The target is a carrier domain-containing protein from Hymenobacter.

Target sequence: MKTDELQEQVFALVRKQVWHLRQPVLTPATHLTHDLGLDSVERVQLGIRLEYGLRIEIRDTEIGQWDTLADVLACVGRYLPAAAWPATLPLSHRQSA

Starting antibody Fv, with heavy (H:) and light (L:) chains each numbered sequentially: VH: EVQLQESGAELMKPGASVKISCKATGYNFTNSYMEWIKQRPGHSLEWIGEIIPRFNNTYYNEKVKGKVTFTADASSNTAYMQLSSLTSEDSAVYYCARGSLALDYWGQGTTLTVSS VL: DIELTQSPATLSVTPGDSVSLSCRASQSVENTLHWYQQKSHESPRLLIKYASSLESGIPSRFSGSGSGTDFTLSINSVETEDFGVYFCQQGYGPLITFGGGTKLDIK

This is the structural model for those sequences.
Amino acid sequence: MKTDELQEQVFALVRKQVWHLRQPVLTPATHLTHDLGLDSVERVQLGIRLEYGLRIEIRDTEIGQWDTLADVLACVGRYLPAAAWPATLPLSHRQSA
Amino acid sequence: EVQLQESGAELMKPGASVKISCKATGYNFTNSYMEWIKQRPGHSLEWIGEIIPRFNNTYYNEKVKGKVTFTADASSNTAYMQLSSLTSEDSAVYYCARGSLALDYWGQGTTLTVSS
Amino acid sequence: DIELTQSPATLSVTPGDSVSLSCRASQSVENTLHWYQQKSHESPRLLIKYASSLESGIPSRFSGSGSGTDFTLSINSVETEDFGVYFCQQGYGPLITFGGGTKLDIK
């Protein structure tokens, strides 16, 4: 995935998460807490949205470390070279056995 | 394989309430979003809203505010949509669907008919 | 709300024809535009996500293109199983919205 396509997809997922704000202008410098008002629960919700939208698995400890959208982009980017992107990869980590 | 199984068709009178269920299998229901979609005959698809079952957080399309309530039961992997004060405009097929921006799995649809 | 306008409303073709279906957004949705197929009496099926990414299990005769406001779904050599209604959907704005659909009919 190209870098500009990654940012477009991530920002679309963030806009869905914060749709009540009616302010779709996002930049890498945008702060999750100060600019978007996300609390810890909403950050996990954003993390889940990113995982399903991009077909990746993000550890909860990484989600808790995000301050800005640049942090989110860097985090997500670390997962994209992995096999977690195949269209047929099952989400077995999240299923009840 | 991901499967979303909805409850059966409903025939209701105006003013009544109905609850449609969507049972999810084959994925982590609790840590996911469930979307609800309405399709009236001869009309396009209309997004109703979503729920994340882990937190029971709900988001509704403003057009259905006050009409619709979402709930979820993590122990049975089942999401619910309740429609109240039914009118003929509520007659439609209702889908549950999985996804966040793109909806990759859909229930079979629940047909609701509201007739006076 | 972001409106999606699909054209044509109906497209009549013979199996083997190649077709293109249009979806136009009222404002830029970047690449957050997805395509679905709905056959008679069935639920929608995701075909293309993020304008051009083919969903797993979808035949390669389907392809998507475009960004911003103008998007196209192409079907090379339509097969009898392809007849039905095609919807576009955006997730860029605060609310998910769908186009009005294009019905692909046998001529």

Every structure and binding outcome here is computed, and none comes from a measurement.

## Round 1

What happens with H:Y27H in CDR-H1 and H:L101Y in CDR-H3?

Prediction: Computed binding goes down sharply. Beforehand, H:Tyr27 grazes target Tyr52 and Arg94, while H:Leu101 rests against Ala12 and Leu13 on a target helix. The mutant cannot be placed reliably, so its contacts are unknown. Tyrosine may be too bulky for the leucine's site, but either mutation could be responsible.

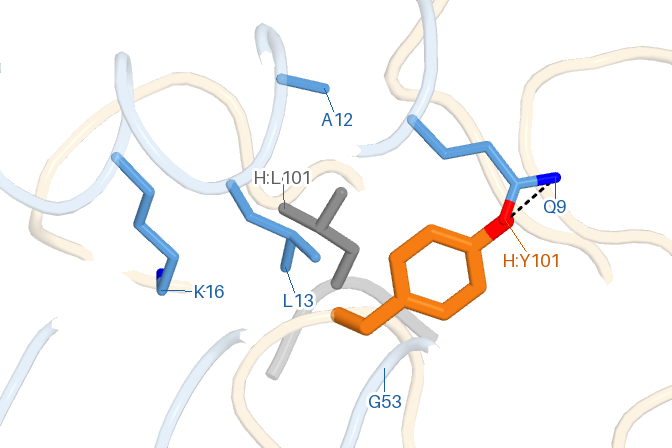
H:L101Y, with the old side chain gray, the new one orange, and target residues including Ala12 and Leu13 blue. Each close-up shows one of several predicted models, with close polar atoms joined by dashes; the description keeps to bonds found in a majority of the models.

## Round 2

How does the starting design respond to H:Y27L with H:F55L?

Prediction: Again, computed binding goes far down. The pair removes the rings of H:Tyr27, near target Tyr52, and H:Phe55, which lies against target Val41, Val44 and Gln45. Leucine offers less packing surface, but without a dependable pose the cause stays open.

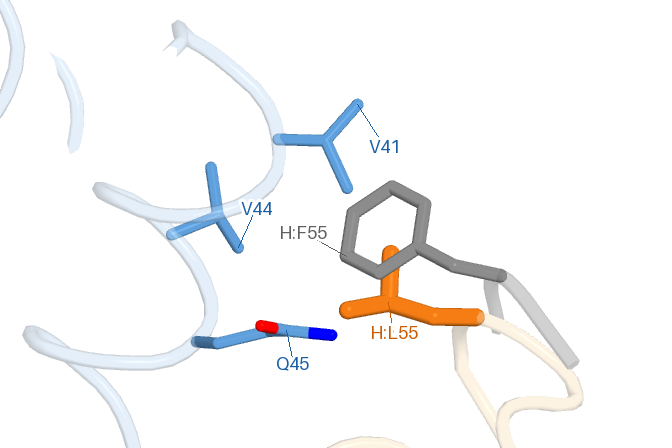
H:F55L beside target Val41, Val44 and Gln45.

## Round 3

What does L:G91S in CDR-L3 do alone?

Prediction: Computed binding goes up, and the mutation is kept. Serine, like glycine, only brushes target Ala12. Nearby, L:Tyr92 gains a backbone hydrogen bond to target Arg15, while H:Tyr33 and L:Tyr50 lose hydrogen bonds to target Gln17 and Gly53. Serine is less flexible than glycine and may steady the loop.

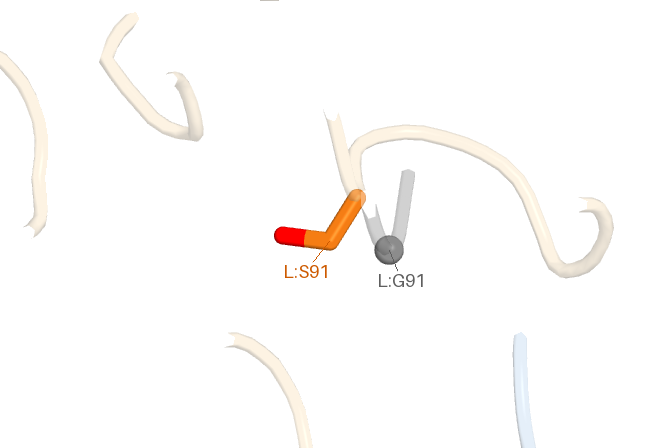
L:G91S, with no target residue near enough to show.

## Round 4

What follows from adding H:Y59F and H:G99E?

Prediction: Computed binding goes down against the best design so far. H:Phe59 still meets target Trp19 but lacks the hydroxyl that bonds to Gln17. H:Glu99 loses glycine's backbone hydrogen bond to target Tyr52, and H:Arg98 loses its bond there too. These losses may outweigh the new bonds made by H:Tyr33 and H:Arg98 elsewhere.

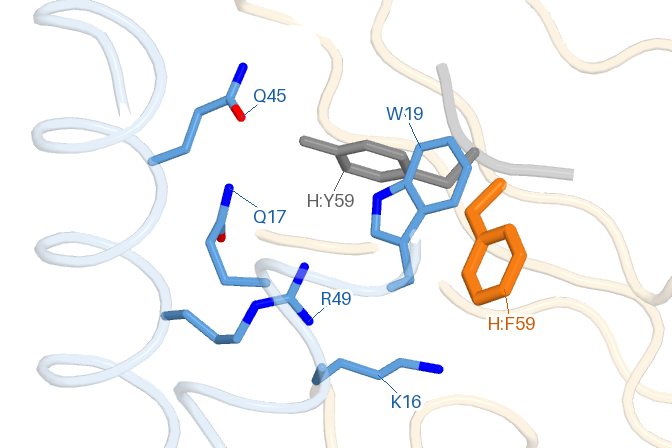
H:Y59F near target Gln17, Trp19 and Gln45.

## Round 5

How does the charge reversal L:E30K in CDR-L1 fare?

Prediction: It sends computed binding down. Lysine replaces a like-charge approach to target Glu8 with a salt bridge, while L:Asn31 stops packing against Glu8 and H:Trp47 reaches target Trp19. The exchange looks favorable, so the contacts do not explain the result.

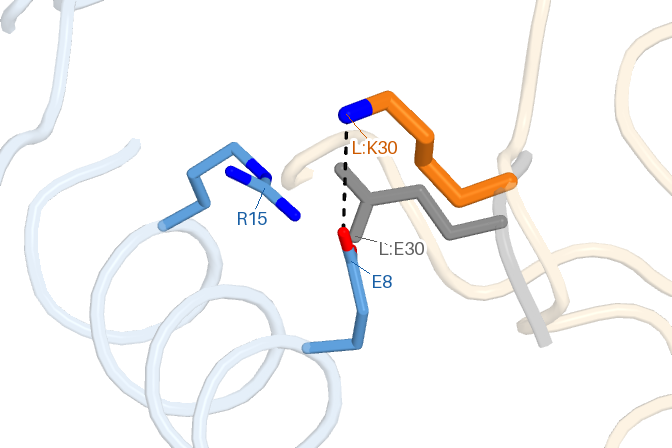
L:E30K with target Glu8 and Arg15.

## Round 6

What if H:Y59A is paired with L:S91T?

Prediction: Computed binding holds about level, and the pair is not kept. H:Ala59 still touches target Trp19, and H:Tyr33 takes over the hydrogen bond to target Gln17, perhaps compensating for the smaller side chain. L:Thr91, like serine, only skims target Ala12.

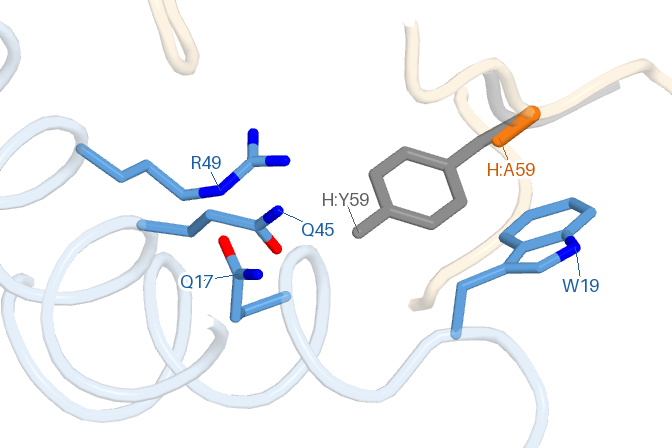
H:Y59A near target Gln17 and Trp19.

## Round 7

What is the effect of H:Y27T alone?

Prediction: There is little change in computed binding, and tyrosine stays. Its faint touch on target Tyr52 gives way to no steady contact, suggesting that the ring contributes little in this design.

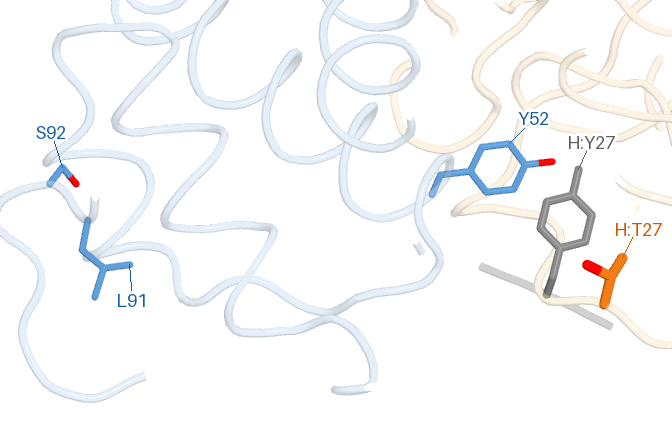
H:Y27T with target Tyr52, Leu91 and Ser92.

## Round 8

What do H:Y33D and L:N31T do together?

Prediction: Computed binding goes up, and both carry forward. H:Tyr33 lies against target Ile48 and Arg49 and bonds to the Gln45 backbone; aspartate instead forms salt bridges with target Lys16 and Arg49. L:Thr31 keeps asparagine's contacts with target Glu8 and adds a side-chain hydrogen bond.

The pose also shifts, with target Tyr52 passing from H:Ser32 and H:Arg98 to H:Asn28 and H:Asn31. An acid plausibly suits the basic patch, and a hydroxyl suits Glu8, but their effects cannot be separated.

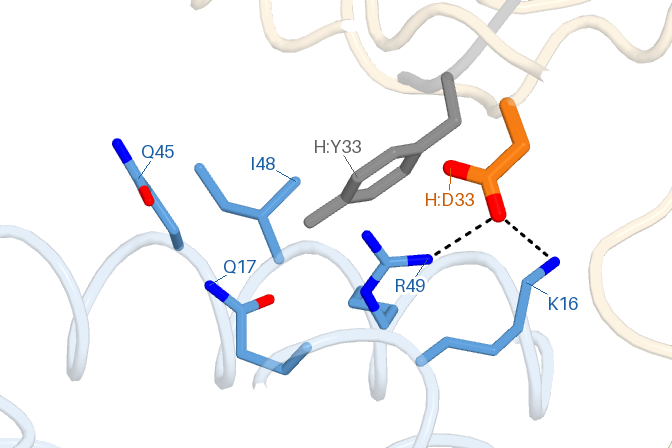
H:Y33D among target Lys16, Ile48 and Arg49.

## Round 9

Where do H:N31R and H:Y59Q lead?

Prediction: They leave computed binding much the same, and neither is kept. H:Arg31 trades asparagine's contacts with target Ile48 and Tyr52 for a salt bridge to Glu51, and H:Asn28 also lets go of Tyr52. H:Gln59 preserves the packing against target Trp19. Gains and losses may cancel.

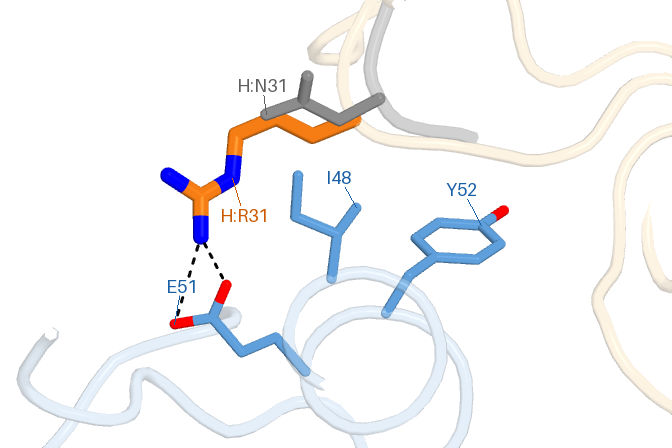
H:N31R beside target Ile48, Glu51 and Tyr52.

## Round 10

How do the CDR-L1 neighbors L:T31R and L:T32I perform?

Prediction: With this pair computed binding goes up, making it the best design so far. L:Arg31 exchanges threonine's hydrogen bonds to target Glu8 for salt bridges with Asp4, Glu5 and Glu8. Where L:Thr32 hardly reaches the helix, isoleucine settles against target Glu8, Gln9 and Ala12. Either charge matching or the larger nonpolar surface could account for the gain.

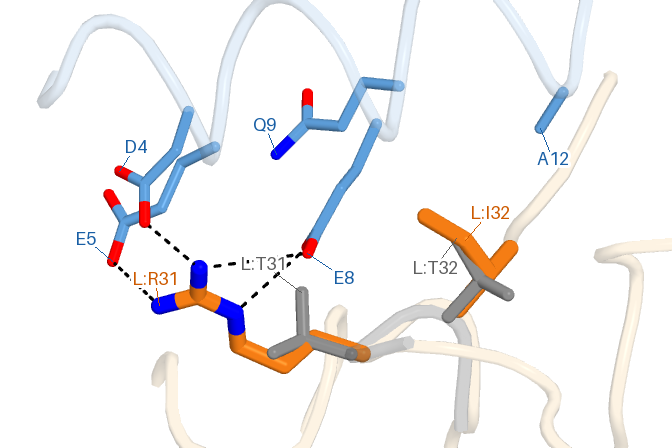
L:T31R and L:T32I facing target Asp4, Glu5, Glu8, Gln9 and Ala12.

## Round 11

What comes of replacing two aromatics through H:F55L and L:Y92N?

Prediction: Computed binding goes down. H:Leu55 still meets target Gln45 and Ile48. L:Asn92 hydrogen-bonds to target Arg15, but the tyrosine's packing there disappears, as does that of L:Pro94. Arg15 may prefer a broad ring alongside it, although the heavy-chain mutation could also contribute.

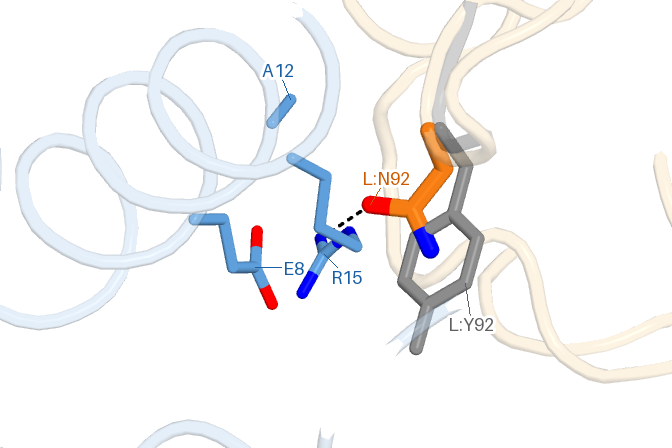
L:Y92N near target Glu8, Ala12 and Arg15.

## Round 12

What happens when H:R98S accompanies the reversion L:R31T?

Prediction: Computed binding goes up, and both are adopted. H:Arg98 sits near the similarly charged target Arg55; serine removes that pairing and hydrogen-bonds to target Tyr52. H:Gly99 gains a backbone bond to Arg55 and H:Tyr27 packs against Tyr52, though H:Asp33 loses its bridge to target Arg49.

L:Thr31 gives up arginine's salt bridges and regains hydrogen bonds to target Glu8. Relief of repulsion is a plausible cause, but neither mutation is tested alone.

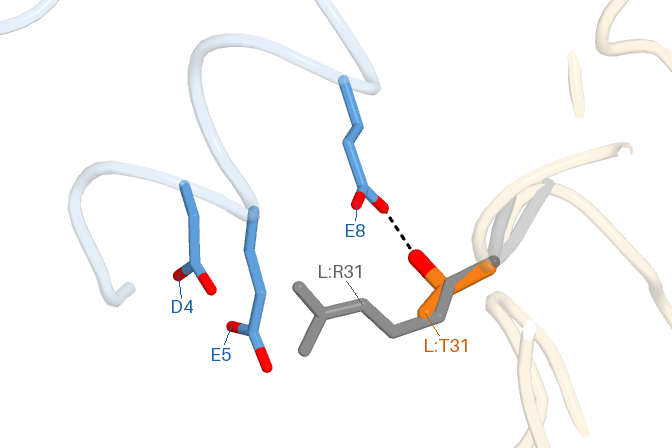
L:R31T beside target Asp4, Glu5 and Glu8.

## Round 13

How do the aromatic swaps H:Y27F and H:Y59W compare?

Prediction: Computed binding hardly moves, so both tyrosines remain. H:Phe27 lies against target Tyr52 and H:Trp59 against target Trp19, as their predecessors do. H:Asp33 gains salt bridges and H:Gly99 loses its bond to target Arg55, with no clear net effect.

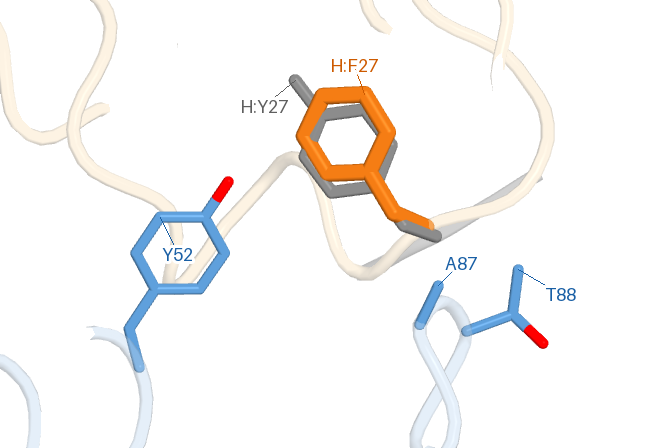
H:Y27F near target Tyr52, Ala87 and Thr88, with the old binder overlaid on the new pose.

## Round 14

And what does H:Y27F do by itself?

Prediction: Computed binding again stays about level, and the mutation is set aside. Either ring covers target Tyr52, so the hydroxyl seems dispensable. H:Gly99 loses its backbone bonds, perhaps offset by new contacts from H:Asn31 to target Ile48 and H:Asp33 to target Arg49.

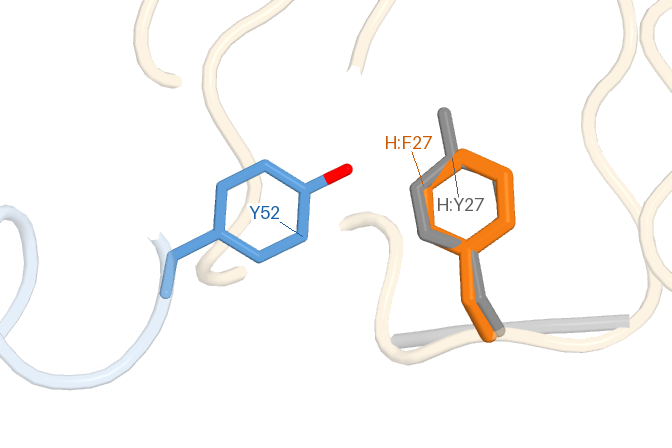
H:Y27F beside target Tyr52.

## Round 15

What results from putting an acid in CDR-L3 with L:I96D?

Prediction: Computed binding is essentially unchanged, and isoleucine stays. Aspartate turns a marginal contact with target Lys16 into a salt bridge, but H:Glu35 and H:Glu50 lose theirs. The lysine appears simply to switch partners.

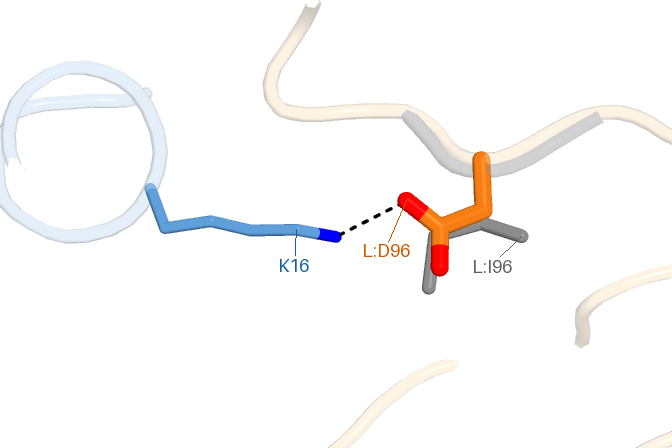
L:I96D with target Lys16, the old binder superimposed on the new pose.

## Round 16

How does the design take L:T31N with L:Y92D?

Prediction: Here computed binding goes down. L:Asn31 loses threonine's hydrogen bonds to target Glu8 and only grazes Glu5 and Glu8. L:Asp92 keeps the backbone bond to target Arg15 but replaces ring packing with a salt bridge. That bridge apparently cannot cover the combined losses.

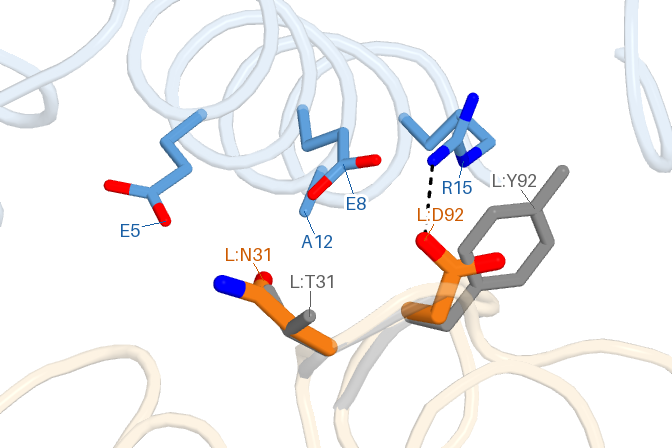
L:Y92D and L:T31N near target Glu8 and Arg15, with the old binder overlaid on the new pose.

## Round 17

What does L:Y50F do in CDR-L2?

Prediction: It makes little difference to computed binding and is not kept. Both rings rest against target Gln9, suggesting that this contact does not need the hydroxyl.

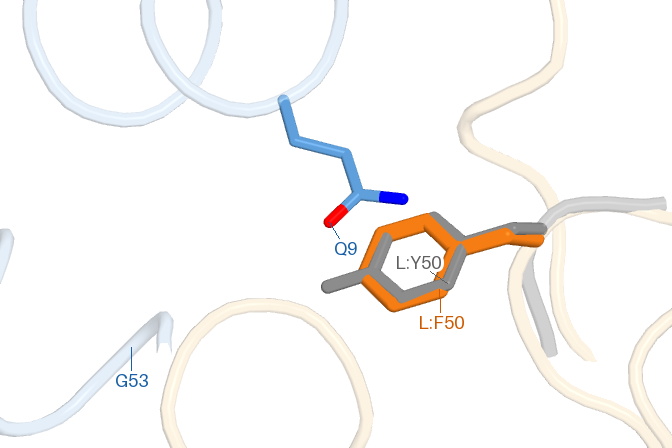
L:Y50F with target Gln9 and Gly53.

## Round 18

What follows from H:I52K in CDR-H2?

Prediction: Computed binding goes down. Isoleucine only brushes target Arg49, whereas lysine brings a positive charge close to it. Repulsion is a likely cause, even though H:Asp33 regains its bridge to Arg49. H:Gly99 also loses its backbone bond to target Arg55.

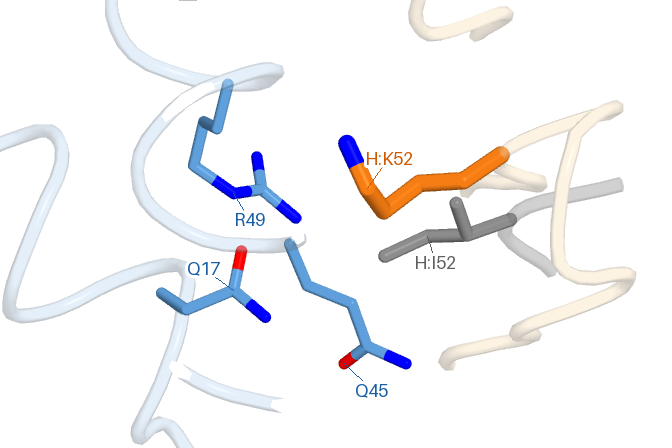
H:I52K near target Gln17, Gln45 and Arg49.

## The final design

The best design overall comes from round 12 and carries H:Y33D, H:R98S, L:N31T, L:T32I and L:G91S. Its computed binding is far above that of the start, and its interface is predicted with confidence.

Final sequences: VH: EVQLQESGAELMKPGASVKISCKATGYNFTNSDMEWIKQRPGHSLEWIGEIIPRFNNTYYNEKVKGKVTFTADASSNTAYMQLSSLTSEDSAVYYCASGSLALDYWGQGTTLTVSS VL: DIELTQSPATLSVTPGDSVSLSCRASQSVETILHWYQQKSHESPRLLIKYASSLESGIPSRFSGSGSGTDFTLSINSVETEDFGVYFCQQSYGPLITFGGGTKLDIK

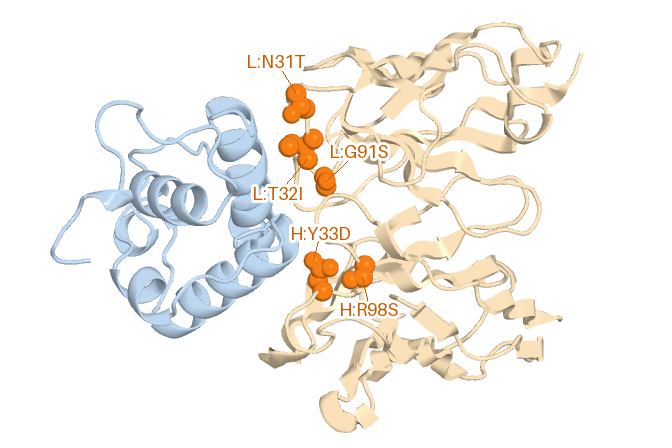
The final complex, with the target pale blue, the binder pale orange and the mutated side chains as orange spheres.

## What this target wants

Along the target helix from Glu8 to Trp19, the predictions favor a hydroxyl at L:31 for Glu8, nonpolar side chains at L:32 and H:101 around Gln9, Ala12 and Leu13, and rings at L:50 for Gln9 and L:92 for Arg15. Serine is preferred to glycine at L:91. Target Trp19 meets L:Pro94 and accepts varied side chains at H:59.

Elsewhere, they favor acids at H:33, H:35 and H:50 around target Lys16 and Arg49, although H:Asp33 ends up packing against target Tyr52. That tyrosine also meets H:Tyr27 and hydrogen-bonds with the small residues H:Ser98 and H:Gly99. H:Phe55 covers target Gln45 and Ile48. Many of these preferences rest on paired mutations or on contacts alone, so they are tentative.

The predictions argue against positive charge at H:52 or H:98, near target Arg49 and Arg55, and suggest caution in replacing H:Phe55, H:Gly99, H:Leu101 or L:Tyr92. A new salt bridge is not enough: designs adding one at L:30, L:92, L:96 or H:31 show no gain in computed binding.